Biochemist: The target is a bacterial nucleotidyltransferase, with this sequence: MARGEKLQRSFEDFKASFEKLNEAVSDTFRAQYKEEIIIEIVTKRFEYTYETLWKLLKELLLEEGVETATPLQCFKEAFKIGLVSQESEEIFPLIVKKRNEIVHIYSADKAYEIYLLIRNSFIPAITAVSKNLQKRIHIS

The starting design is a 66-residue minibinder: QSFGYRFSQEPTTKEERIEEAFRNFKDAAARVALYLKNGPDNEYLDEEETFDALKITLRDFLRALQ

Where do they meet?

Structural biologist: On a mostly helical face of the target. The binder's N-terminal loop lies against target F75, F79, F92 and P93, near K76, K80 and E89. Its first helix runs past target L72 toward E51 and V103, and its second reaches A69. All structures and outcomes here are computed, with each verdict coming from a prediction of the interface rather than an experiment.

Biochemist: What does F7K/N24K/K37F do to the starting design, our baseline?

Structural biologist: Binder F7 nestles among target L72, F75, K76, F79, F92 and P93, while N24 touches target Q73 and K37 hydrogen-bonds to the target's V103 backbone. Predicted binding is far weaker, and the binder cannot be placed reliably. A charge in that greasy pocket is a plausible cause, though any of the three mutations could contribute.

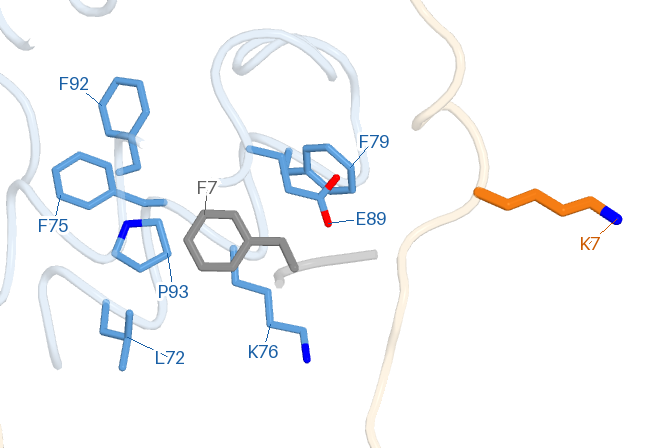
F7K overlaid on the earlier pose near target F75, F79 and F92, with the old side chain gray, the new one orange and target residues blue. Dashes in these pictures mark polar contacts in a single prediction; some don't hold up in repeat predictions, and the text doesn't count them.

Biochemist: And F7W, in that same pocket?

Structural biologist: The modelled interface improves. Tryptophan contacts target F75, K76, F79, E89, F92 and P93, and keeps phenylalanine's backbone hydrogen bond to E89. The larger ring probably covers more nonpolar surface. F7W joins the baseline.

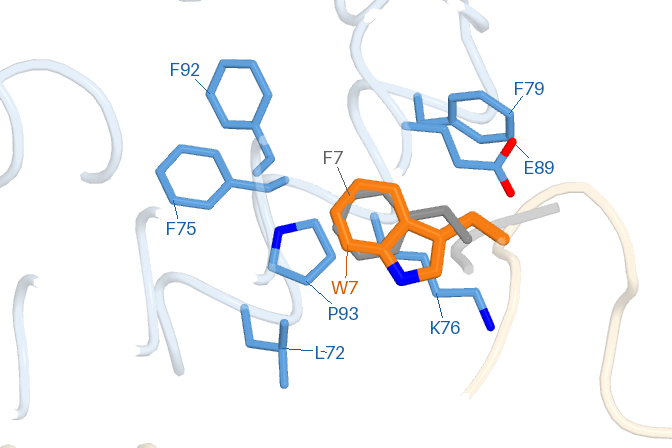
F7W among target F75, K76, F79, F92 and P93.

Biochemist: What about S8Q/E10K/K37Y?

Structural biologist: Binder S8 touches target F79 and bonds through its backbone to E89, E10 forms salt bridges with target K76 and K80, and K37 rests on target V103. The combination is computed to be unfavorable. Q8 makes a backbone bond to K76 instead, Y37 stays on V103, and K10 finds no lasting partner. Reversing a charge beside two lysines may account for part of the loss.

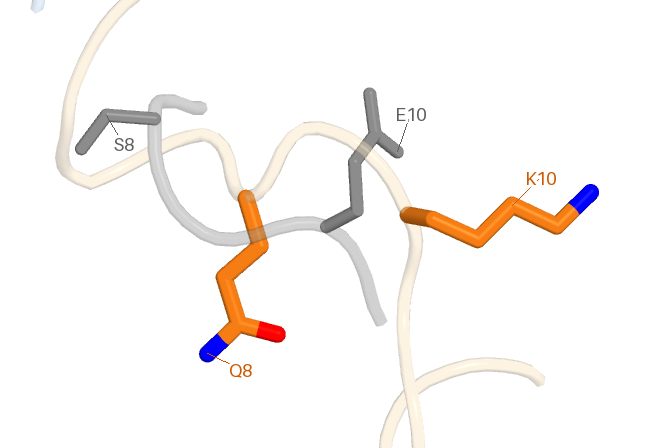
S8Q/E10K, with the old binder overlaid on the new pose and no target residue near enough to draw.

Biochemist: How does R23I/N24K/R31V fare?

Structural biologist: Binder R23 grazes target L72, and N24 meets Q73. R31 pairs with target E51 and lies against W54 and P71, close to the like-charged R99. The predicted effect is strongly negative, leaving no trustworthy pose. Valine cannot replace that salt bridge, but N24K, present in both candidates that lose their pose, is also a suspect.

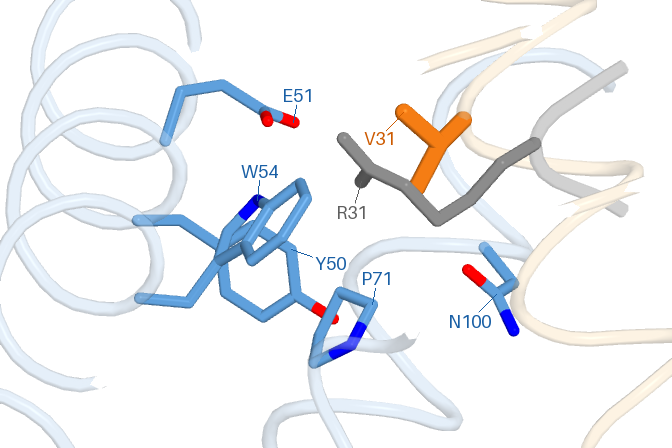
R31V near target E51, W54 and P71.

Biochemist: Take E43P.

Structural biologist: Binder E43, in the loop between the helices, only brushes target Y48. Predicted binding is essentially unchanged. Proline makes no persistent contact, and there was probably little to lose. The baseline stays.

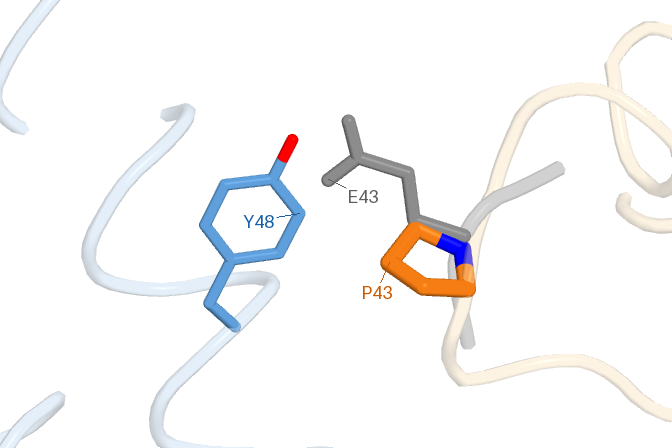
E43P beside target Y48.

Biochemist: What happens with N24H?

Structural biologist: The binder's asparagine sits against target Q73, and replacing it is predicted to weaken binding. Histidine touches both L72 and Q73, and binder R6 gains a salt bridge to target E89, so the contacts don't explain the decline.

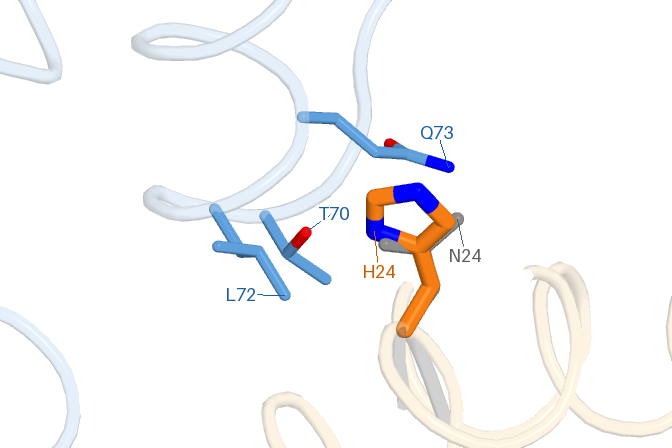
N24H with target T70, L72 and Q73.

Biochemist: And R31Q?

Structural biologist: That replaces the arginine lying on target W54 and P71 and paired with E51. The modelled interface deteriorates. Glutamine keeps P71 and hydrogen-bonds to E51, but the salt bridge and W54 contact disappear. In this setting, those losses seem to outweigh any relief from removing a positive charge near target R99.

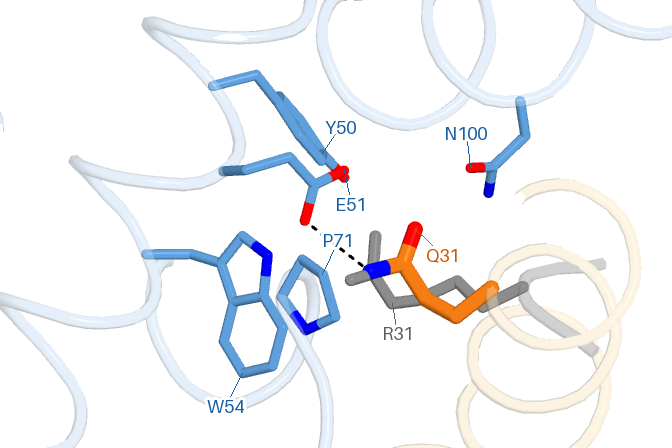
R31Q beside target E51, W54 and P71.

Biochemist: What does L34Y do?

Structural biologist: Binder L34 leans on target V103. With tyrosine, predicted binding is weaker, although it retains V103 and adds a hydrogen bond to target E47. The contacts offer no clear reason.

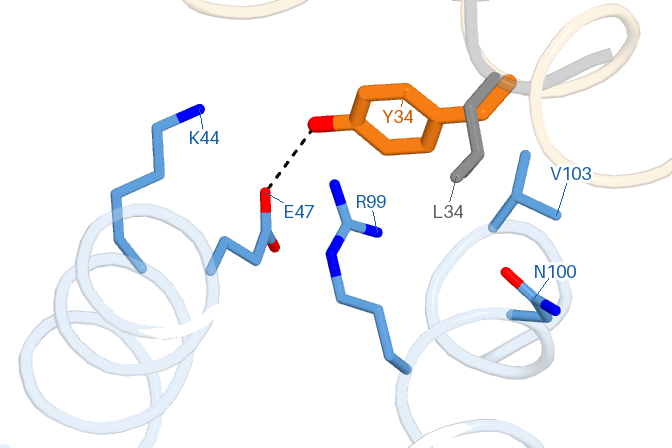
L34Y with target E47, R99 and V103.

Biochemist: How about R6K?

Structural biologist: Binder R6 forms a salt bridge with target E90. The predicted effect is neutral. Lysine only skims E89 and E90, suggesting that this bridge contributes little. The baseline keeps arginine.

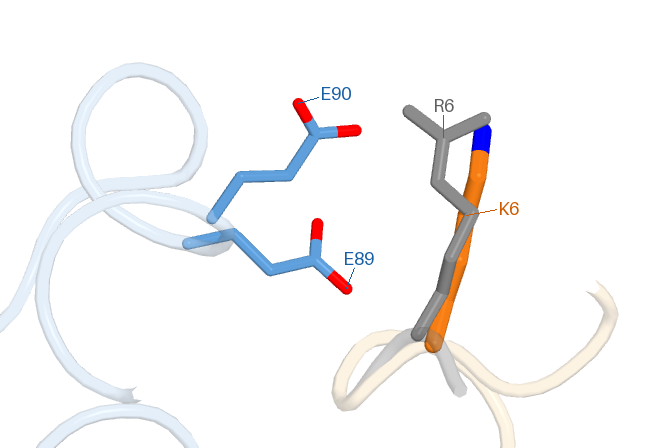
R6K near target E89 and E90.

Biochemist: And its neighbor, with S8H?

Structural biologist: The binder's serine touches target F79 and bonds to E89 through its backbone. The modelled interface is about as good as before. Histidine preserves both interactions and adds a hydrogen bond to E89, apparently for no net gain, so it isn't carried forward.

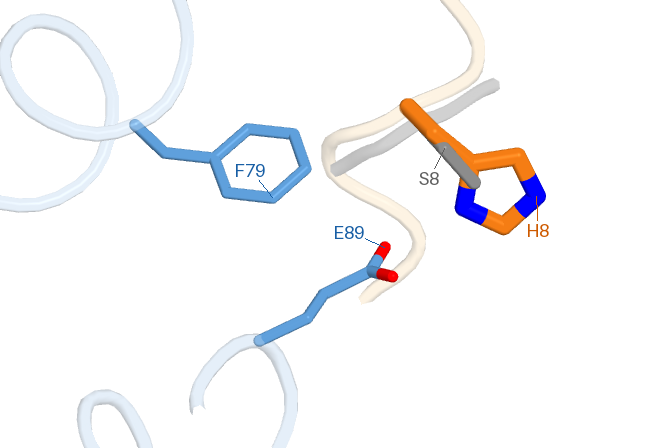
S8H beside target F79 and E89.

Biochemist: What comes of R6W/R23Q/T57F?

Structural biologist: Binder R6 has its bridge to target E90, while R23 lightly touches target L72, and T57 just reaches T70 and Q73. This candidate is computed to be highly unfavorable. F57 settles against target A69, T70 and Q73, Q23 still grazes L72, and W6 merely brushes K76. Meanwhile binder W7 loses target F79 and its backbone bond to E89. Disturbing that loop may cost more than the new packing returns.

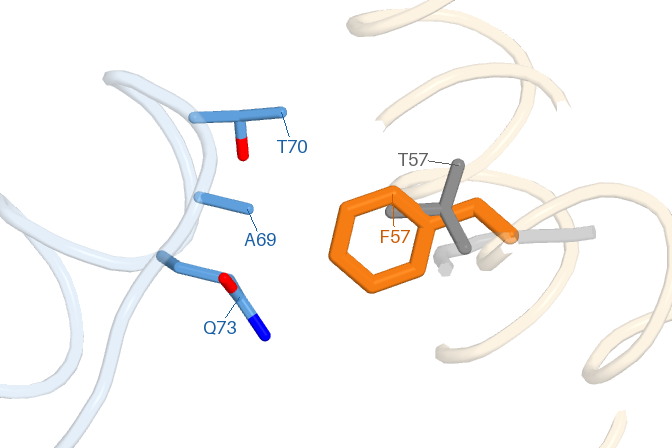
T57F against target A69, T70 and Q73.

Biochemist: What about R31Q/L34Y/E43P together?

Structural biologist: In the baseline, R31 pairs with target E51 near R99, L34 rests on target V103, and E43 brushes target Y48. The trio is predicted to strengthen binding, even though two of its mutations are unfavorable alone and the third is neutral. Q31 now hydrogen-bonds to both E51 and R99. Y34 bonds to E47 and lies against E47, R99 and V103, while P43 stays at the edge of Y48. Perhaps removing the binder's arginine lets glutamine and tyrosine engage target R99 jointly, though proline's share is unresolved. All three enter the baseline.

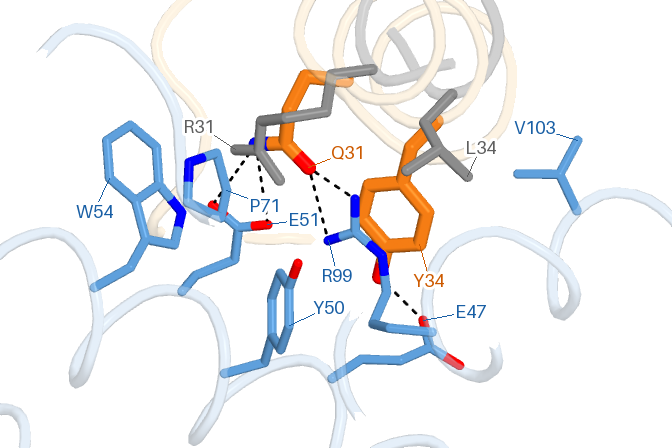
R31Q/L34Y with target E47, E51, R99 and V103.

Biochemist: From there, what does F3N/E10R/Y34F do?

Structural biologist: Binder F3 has no regular partner, E10 pairs with target K80, and Y34 hydrogen-bonds to target E47. The predicted effect is negative. Neither N3 nor R10 holds a contact, and F34 keeps the packing but lacks the hydroxyl for E47. Either lost polar interaction could be responsible.

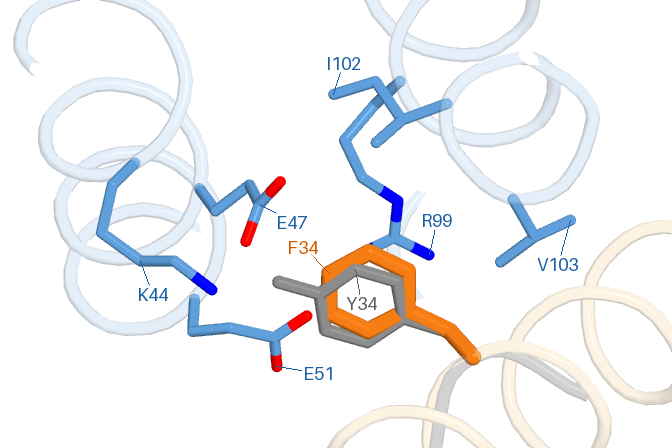
Y34F among target E47, R99 and V103.

Biochemist: And S8A/D27M/A30F?

Structural biologist: Binder S8 has its backbone bond to target E89, D27 hydrogen-bonds to target T70, N100 and the L72 backbone, and A30 sits against N100. The modelled interface deteriorates sharply. M27 touches target T70, P71 and V96, and F30 reaches V103, but the aspartate's hydrogen bonds are gone. A8 loses the E89 bond, and binder W7 slips off target F79 and F92. The added bulk may displace the helix as well as erase its polar contacts.

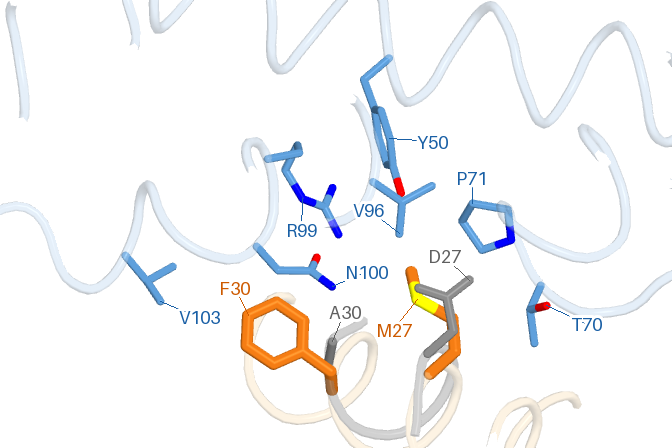
D27M/A30F near target T70, P71, V96, N100 and V103.

Biochemist: What does R6K do on this baseline?

Structural biologist: Here binder R6 makes only glancing contact with target E89. Predicted binding hardly moves. Lysine is just as peripheral, and the baseline is unchanged.

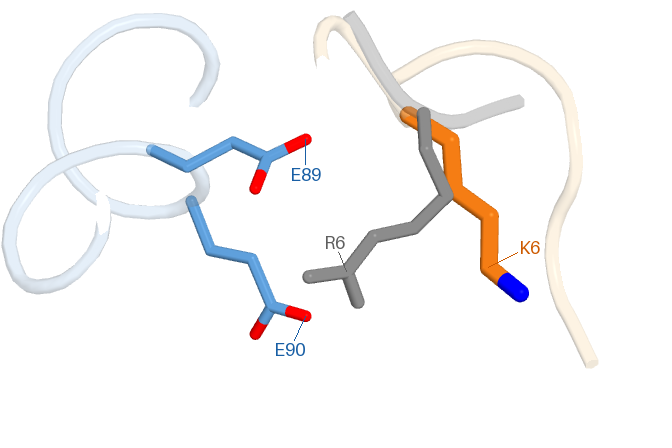
R6K beside target E89 and E90.

Biochemist: How does W7L/S8G/N38K fare?

Structural biologist: Binder W7 occupies the pocket lined by target F75, F79, F92 and P93, S8 touches F79 and bonds to E89, and N38 hydrogen-bonds to target K44. The set is computed to be favorable. L7 gives up F92 but keeps the other pocket contacts, and its backbone bonds to target K76, as does that of binder Q9. G8 retains the E89 bond. K38 forms a salt bridge with target E47, despite having K44 nearby. A more adaptable loop, the new charge pair or both could explain the gain. All three are kept.

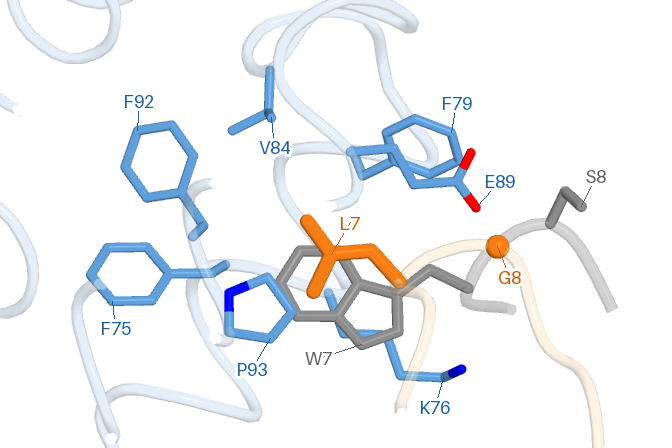
W7L/S8G with target F75, K76, F79, E89 and P93.

Biochemist: Which design is best overall?

Structural biologist: That one, which differs from the start by F7L/S8G/R31Q/L34Y/N38K/E43P. Its predicted binding is far stronger than the starting design's, and its interface is modelled with confidence. The sequence is: QSFGYRLGQEPTTKEERIEEAFRNFKDAAAQVAYYLKKGPDNPYLDEEETFDALKITLRDFLRALQ

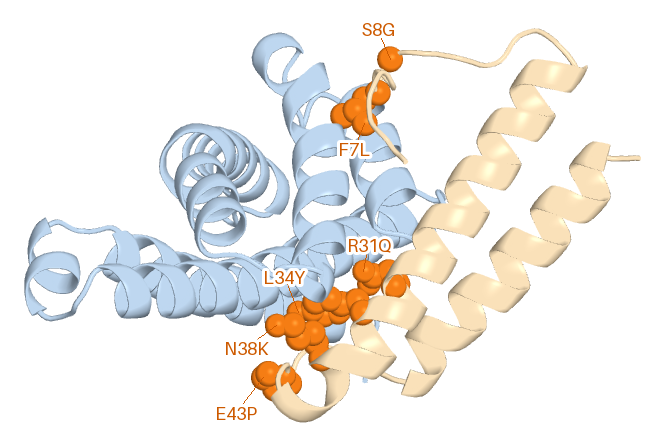
The whole final complex, with the target pale blue, the binder pale orange and side chains that differ from the start as orange spheres.

Biochemist: So what does this target want from a binder?

Structural biologist: The predictions favor a hydrophobic residue at binder position 7 against target F75, F79 and P93, with the loop's backbone bonded to K76 and E89. Tryptophan beats phenylalanine, and leucine works alongside G8 and K38. They also favor an acid at binder position 10, facing target K76 and K80, and retaining N24, D27 and a small residue at 30. Further along, Q31 and Y34 are favored together, in the company of P43, meeting target E47, E51 and R99, with K38 also pairing with E47. Binder position 6 accepts either arginine or lysine.

The predictions argue against Q31 or Y34 alone, and against histidine at 24. Positive charges at 7, 10 or 24 and bulky nonpolar residues at 27 and 30 also look best avoided, although that evidence comes only from combined mutations.